Editing a minibinder against molybdopterin converting factor, subunit 1

The target was subunit 1 of an archaeal molybdopterin converting factor.

Target sequence: MVKVKVKYFARFRQLAGVDEEEIELPEGARVRDLIEEIKKRHEKFKEEVFGEGYDEDADVNIAVNGRYVSWDEELKDGDVVGVFPPVSGG

Starting binder sequence: NEKKLSKKDLNIAVEEIMTAAWLLKMNGEKDPLRALRNGDFDLKDPYLRWFAKSVKKMIKRYFKENGEKITYVELMDTAIKLYKKRFQ

Predicted starting complex, target first:
Amino acid sequence: MVKVKVKYFARFRQLAGVDEEEIELPEGARVRDLIEEIKKRHEKFKEEVFGEGYDEDADVNIAVNGRYVSWDEELKDGDVVGVFPPVSGG
Amino acid sequence: NEKKLSKKDLNIAVEEIMTAAWLLKMNGEKDPLRALRNGDFDLKDPYLRWFAKSVKKMIKRYFKENGEKITYVELMDTAIKLYKKRFQ
């Protein structure tokens, strides 16, 4: 299992209902797998941020250890993932 | 005599500082709030580039609303003081 810490910023803190959480994923899990888990845990966040559109078009920034990575990037145990809105809000 | 951002802009600035400081910290910055205050950050980062633009917009709004200029440093000192009170 890979354990990552997810930190939510700005209005995403209210949408997720927490400032941060730990999420465990199977070995080999990628950023997009984490995004699916976040969507499962936080229905309001899923609806407000992803809606009915393509996930990659959503108004969300994902930074792993402060780096913007492809959603195909493999996560490592101990990664810190920042989840925050783009500055223009869309 | 004191230069005061609107409550709306001050609250926005505090939230933006929280995110910007985290990005700087994760990229090796030892004193993120000092770096933000001094404008010492890389504009290659899309969020930090937008942060600079957001602060410029607040400076313009301040002038429009108050008839006097606020500098970047004056704005950042005010916002960082409130950020520290709320989150540190």
């Amino acid at each position: 299992m890979v354990k990552v810490k997810v930190k939510y910023f700005a209005r995403f803190r209210q949408l997720a209902g927490v400032d941060e959480e730990e999420i465990e994923l199977p070995e080999g899990a990628r950023v997009r797998d984490l995004i699916e888990e976040i969507k499962k845990r936080h229905e309001k966040f899923k609806e407000e941020v992803f809606g009915e559109g393509y996930d990659e078009d959503a108004d969300v920034n994902i930074a792993v250890n402060g780096r913007y990575v492809s959603w195909d990037e493999e996560l490592k145990d101990g990664d810190v993932v920042g989840v925050f809105p783009p500055v223009s809000g869309g | 005599n004191e230069k005061k951002l609107s409550k709306k802009d001050l609250n926005i600035a505090v939230e933006e500082i929280m995110t910007a400081a985290w990005l700087l910290k994760m990229n090796g910055e030892k004193d993120p709030l000092r770096a933000l205050r001094n404008g010492d950050f890389d504009l290659k980062d899309p969020y930090l580039r937008w942060f600079a633009k957001s602060v410029k917009k607040m400076i313009k709004r301040y002038f429009k609303e108050n008839g006097e200029k606020i500098t970047y440093v004056e704005l950042m000192d005010t916002a960082i003081k409130l950020y520290k009170k709320r989150f540190q």

All structures and binding outcomes described here were computed, not measured.

Round 1 made the edit Met18His in the starting binder's first helix, where the methionine rested against the target's Phe9. Upon this edit, the complex was predicted to form far more readily. His18 kept the Phe9 contact, and the binder's Phe87 now lay against the target's Arg13. A more polar side chain may have suited the neighborhood of that arginine. This design became the template, the best so far and the basis for further edits.

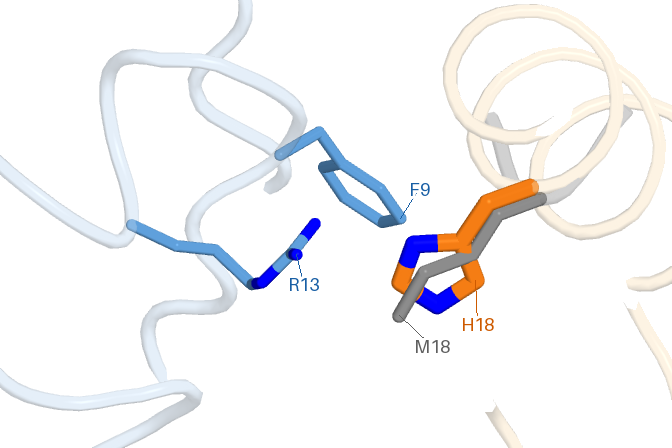
Met18His beside the target's Phe9 and Arg13, with the old side chain gray, the new one orange and target residues blue. The close-ups each come from a single predicted structure, whose polar contacts are dashed; the text goes by what most predictions agree on, which may be fewer bonds.

Round 2 combined Ser54Asn and Phe87Arg. The serine had grazed the target's Val87 and Ser88, while the phenylalanine had touched its Arg13. In terms of predicted binding, the pair was a step backward from the template. Asn54 only brushed the target's Val87, Gly89 and Gly90, and Arg87 found no lasting partner. Repulsion between the arginines was plausible, though neither edit was tested alone.

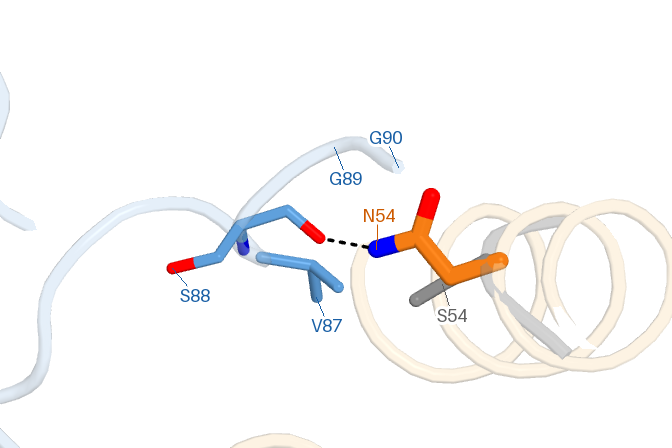
Ser54Asn with the target's Val87, Ser88, Gly89 and Gly90.

Round 3 paired Glu16Met with Tyr47His. Both original residues had touched the target's Val87, and the tyrosine also met its Phe84. Given these edits, modelled binding dropped, and the template stood. Met16 made no persistent contact, and His47 kept only Phe84, although the binder's Trp22 picked up the target's Val80. Uncovering the hydrophobic Val87, through either edit or both, may have been the cost.

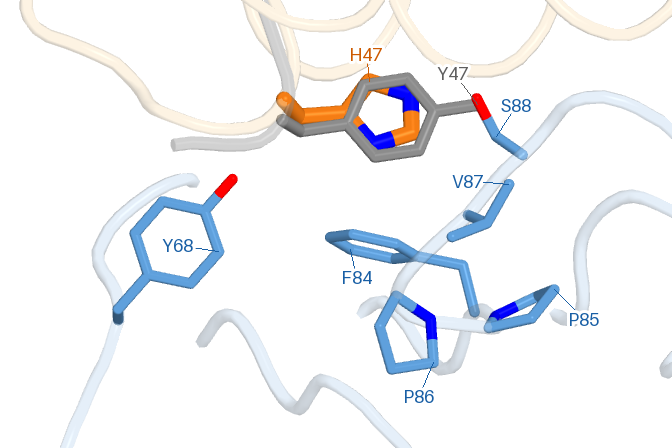
Tyr47His with the target's Tyr68 and its stretch from Phe84 to Ser88.

Round 4 tried Thr19Lys, at a first-helix position lying against the target's Phe9 and Phe84. The edit severely compromised predicted affinity and was discarded. Lys19 still met both rings, but contacts shifted around it: despite some gains, the binder's Glu15, Leu23 and Tyr47 lost the target's Ala10, Phe84 and Val87, respectively. A long, charged side chain probably fitted this aromatic patch less well than compact threonine.

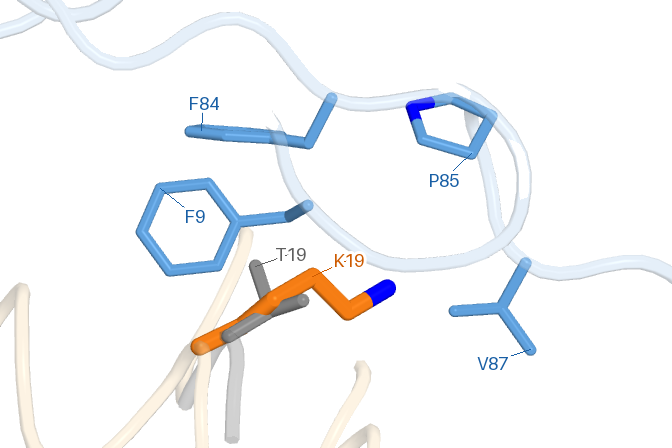
Thr19Lys with the target's Phe9, Phe84, Pro85 and Val87.

Round 5 introduced His18Asp and Leu82Ala. The histidine had touched the target's Phe9, whereas the leucine, in the fourth helix, had no consistent contact with the target. With both edits, the complex was expected to form more readily, and this design became the template. Asp18 retained Phe9 and added a salt bridge to the target's Arg13, while Ala82 stayed out of the interface. The new charge pair was the likelier cause, although the edits were not separated.

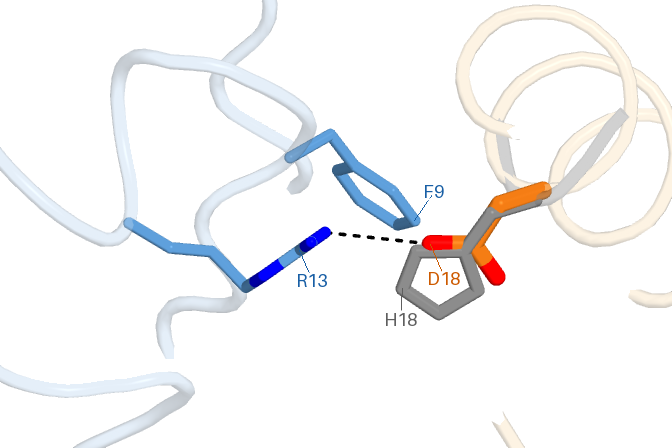
His18Asp with the target's Phe9 and Arg13.

Round 6 made Met26Phe, where the first-helix methionine lay across the target's Asn65, Gly66 and Val80. For computed binding, this was a large step backward, so methionine stayed. Phe26 touched the same residues, leaving the loss unexplained by contacts alone. Perhaps a rigid ring could not follow this surface as a flexible chain did.

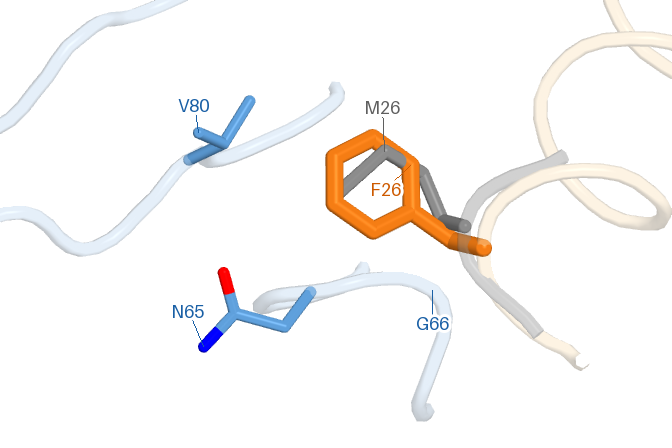
Met26Phe with the target's Asn65, Gly66 and Val80.

Round 7 tested Glu15Val. The glutamate had rested on the target's Ala10 and formed a salt bridge with its Arg13. Predicted binding fell sharply, and the edit was set aside. Val15 still reached Ala10 but could not pair with the arginine, and the binder's Trp22 lost the target's Gly66. This suggested that the negative charge mattered here, beyond simply filling space.

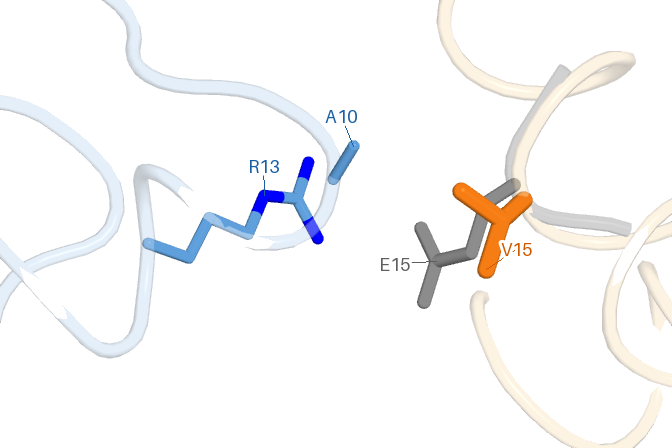
Glu15Val with the target's Ala10 and Arg13.

Round 8 combined Trp22Ile and Tyr47Met. The tryptophan had spread from the first helix over the target's Lys7, Phe9, Ala63, Gly66, Val81 and Gly82, while the third-helix tyrosine met its Phe84 and Val87. The edits greatly weakened predicted affinity and were not kept. The binder could no longer be placed reliably on the target, so no new contacts could be read. Isoleucine probably could not cover the strands as the broad indole ring had, though losing tyrosine may also have contributed.

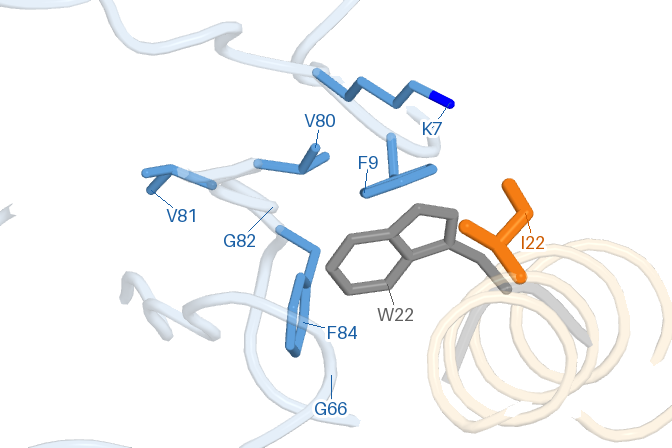
Trp22Ile with target residues including Lys7, Phe9, Gly66 and Gly82.

Round 9 paired Trp22Thr with Phe51Thr, changing the same tryptophan and a third-helix phenylalanine that only skimmed the target's Val87. Upon these edits, the modelled complex formed far less readily, leaving the template unchanged. No trustworthy bound arrangement emerged. Loss of the indole surface was again a likely reason, but Phe51 might also have supported the binder's own fold.

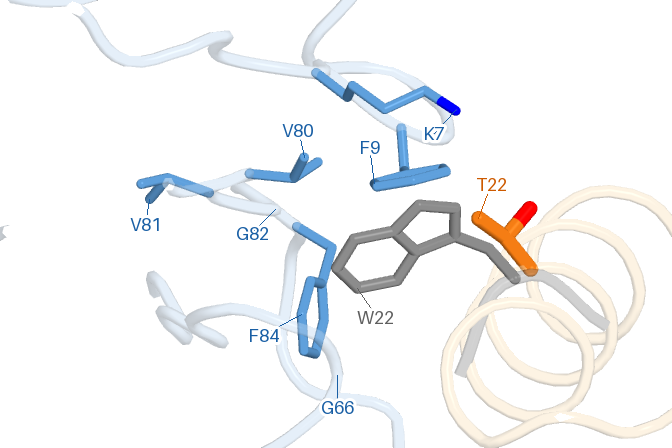
Trp22Thr with target residues including Lys7, Phe9, Gly66 and Gly82.

Round 10 made Trp50Gln in the third helix, where the tryptophan leaned on the target's Val87. In terms of predicted binding, this was an improvement, and it was carried into the template. Gln50 touched the same valine, so the contacts offered no clear explanation. A bulky ring may have been awkward beside this target loop, where a smaller side chain sufficed.

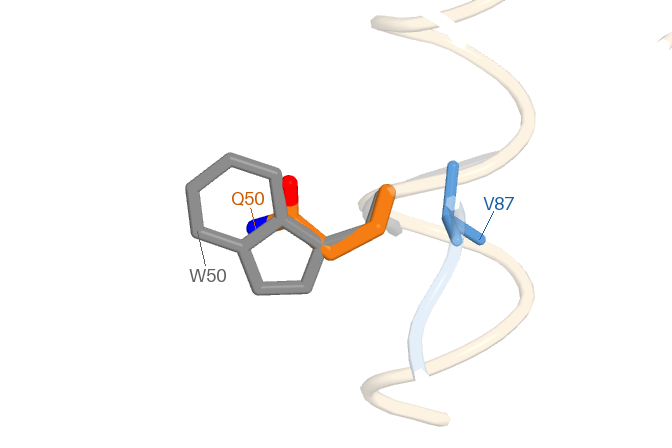
Trp50Gln with the target's Val87.

Round 11 introduced Trp22His and Leu23Ile. The tryptophan had covered the target's strands around Phe9, Ala63 and Gly82, and the leucine had touched its Phe84. Given this pair, computed binding dropped steeply, and neither edit was retained. The binder's placement was too uncertain to assign contacts. A smaller, more polar aromatic ring may have been no substitute for tryptophan, although isoleucine's branching near the backbone could also have disturbed the helix.

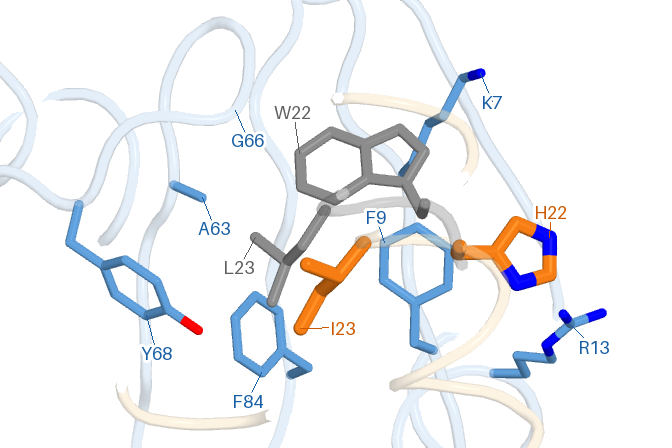
Trp22His and Leu23Ile with target residues including Phe9, Ala63, Gly66 and Phe84.

Round 12 combined Glu15Asp and Gln50Met. The glutamate had met the target's Ala10 and Arg13, and the glutamine its Val87. The edits left predicted affinity about the same, so the template stood. Asp15 preserved both the Ala10 contact and the salt bridge, and Met50 stayed on Val87. Elsewhere, the binder's Glu16 lost a hydrogen bond to the target's Gly89 backbone, and the binder's Arg86 approached the like-charged Arg13. Either acid seemed workable at position 15, unless opposing effects had cancelled.

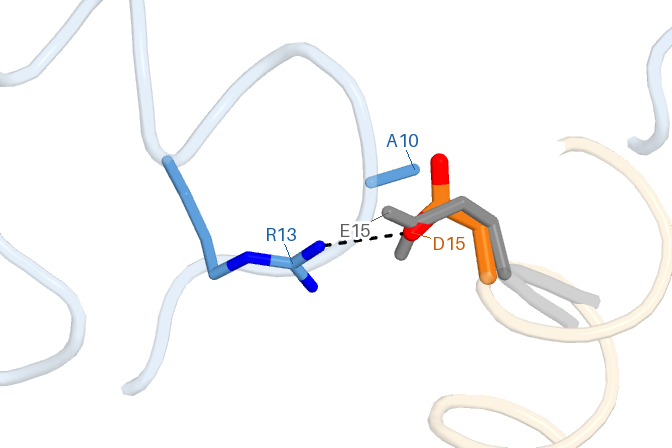
Glu15Asp with the target's Ala10 and Arg13.

Round 13 tried Leu23Phe and Gln50Ser, at positions touching the target's Phe84 and Val87, respectively. With these edits, the complex was predicted to form far less readily, and the pair was dropped. Ser50 kept Val87, while Phe23 reached the target's Ala63, Gly66 and Tyr68 as well as Phe84. The binder's Asp45 lost its hydrogen bond and packing with Tyr68. The larger ring may have crowded the interface despite touching more of it.

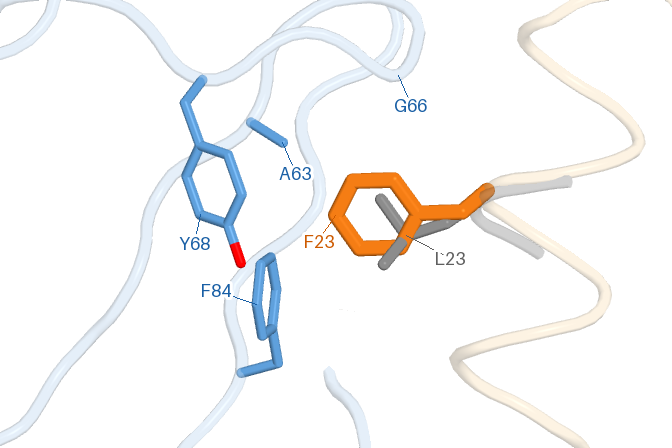
Leu23Phe with the target's Ala63, Gly66, Tyr68 and Phe84.

Round 14 made Phe51Arg, replacing a ring in only glancing contact with the target's Val87. For modelled binding, this was a major setback, and phenylalanine stayed. Arg51 lay against the target's Phe84 and Val87 and hydrogen-bonded to its Pro85 backbone. However, the binder lost hydrogen bonds from Glu16 to the target's Ser88 and Gly89, and from Asp45 to its Tyr68. Placing a charge in hydrophobic surroundings probably cost more than the new contacts returned.

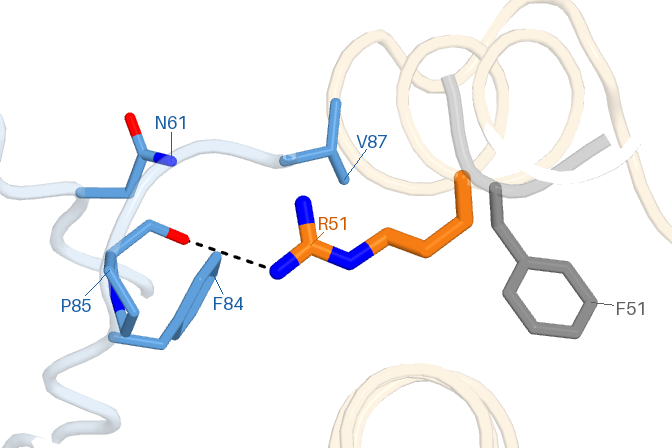
Phe51Arg with the target's Asn61, Phe84, Pro85 and Val87.

Round 15 tested Gln50Ser alone, shortening the side chain that rested on the target's Val87. Predicted binding stayed roughly level, and the template kept glutamine. Ser50 still reached the valine, suggesting that this contact needed little bulk. The result also pointed to Leu23Phe as the main source of the loss in round 13.

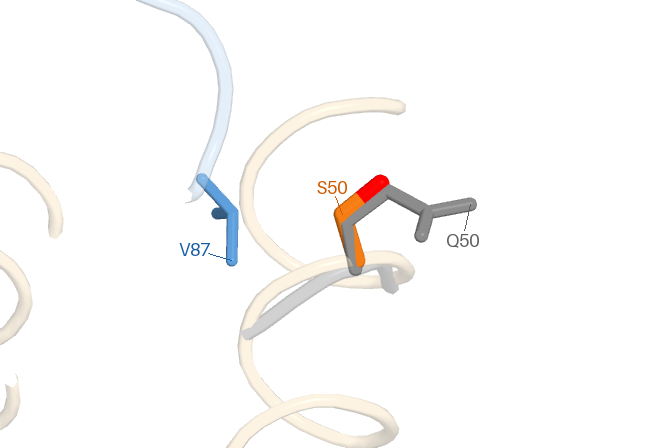
Gln50Ser with the target's Val87.

Round 16 made Asp45Val in a binder loop, where the aspartate both touched and hydrogen-bonded to the target's Tyr68. The edit largely spared predicted affinity but did not displace the template. Val45 only grazed Tyr68, which now hydrogen-bonded to the backbone of the binder's Tyr47. The binder's Glu16 and Leu23 also gained contacts with the target's Val87 and Gly66, respectively. The original hydrogen bond therefore appeared dispensable or replaceable.

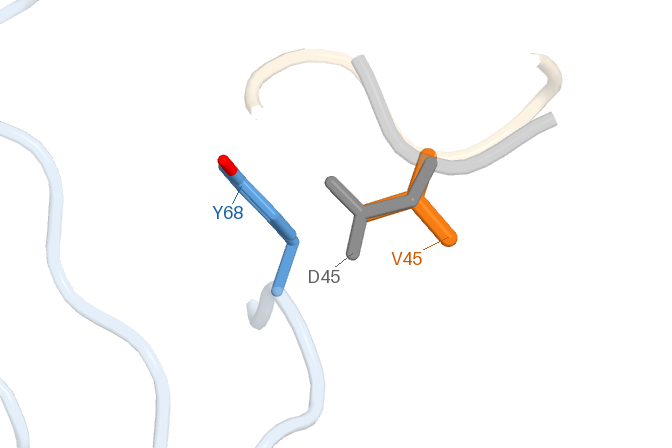
Asp45Val with the target's Tyr68.

Round 17 tried Asp18Glu, lengthening the acid that touched the target's Phe9 and paired with its Arg13. Upon this edit, the complex was expected to form less readily, so aspartate stayed. Glu18 kept both interactions, but the binder's Glu15 lost its own salt bridge to Arg13. The longer side chain probably prevented the acids from sharing the arginine.

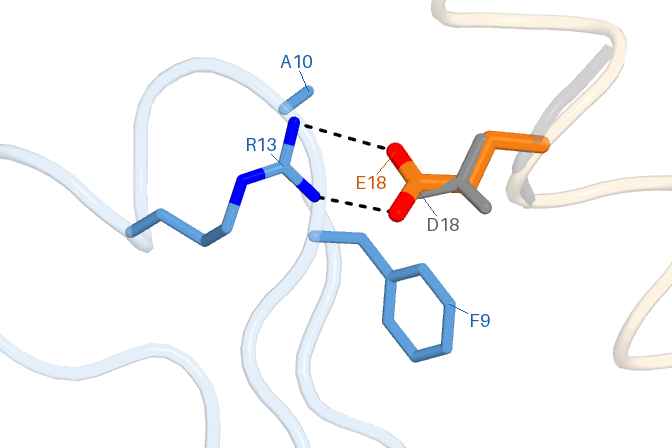
Asp18Glu with the target's Phe9, Ala10 and Arg13.

The best design overall was the template from round 10, which differed from the start by Met18Asp, Trp50Gln and Leu82Ala. Its predicted binding was far better than the starting binder's, and its interface was modelled with confidence.

Final binder sequence: NEKKLSKKDLNIAVEEIDTAAWLLKMNGEKDPLRALRNGDFDLKDPYLRQFAKSVKKMIKRYFKENGEKITYVELMDTAIKAYKKRFQ

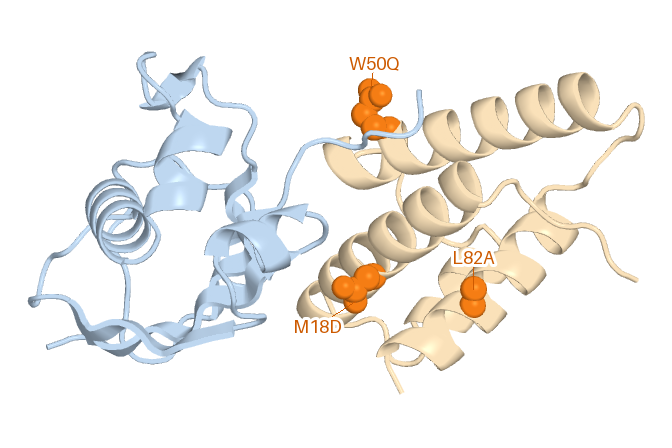
The whole final complex, with the target pale blue, the binder pale orange and side chains that differ from the start as orange spheres.

The predictions favored a binder whose first helix carried most of the interface. Acids at binder positions 15 and 18 shared the target's Arg13, with either length apparently acceptable at 15 and aspartate preferred at 18. Further along, compact Thr19 and Leu23 suited the target's aromatic patch of Phe9 and Phe84, and flexible Met26 suited its surface around Asn65 and Val80. The binder's Trp22 covered the target's strands, and every variant lacking it fared far worse, although each also carried another edit.

Outside that helix, the predictions favored keeping the binder's Phe51 and, less certainly, Tyr47 and Phe87. They preferred something smaller than tryptophan at position 50 and tolerated valine at 45. They argued against removing the charge at 15, placing long, positive side chains at 19 or 51, and putting phenylalanine at 23 or 26, even where the new residue touched more of the target.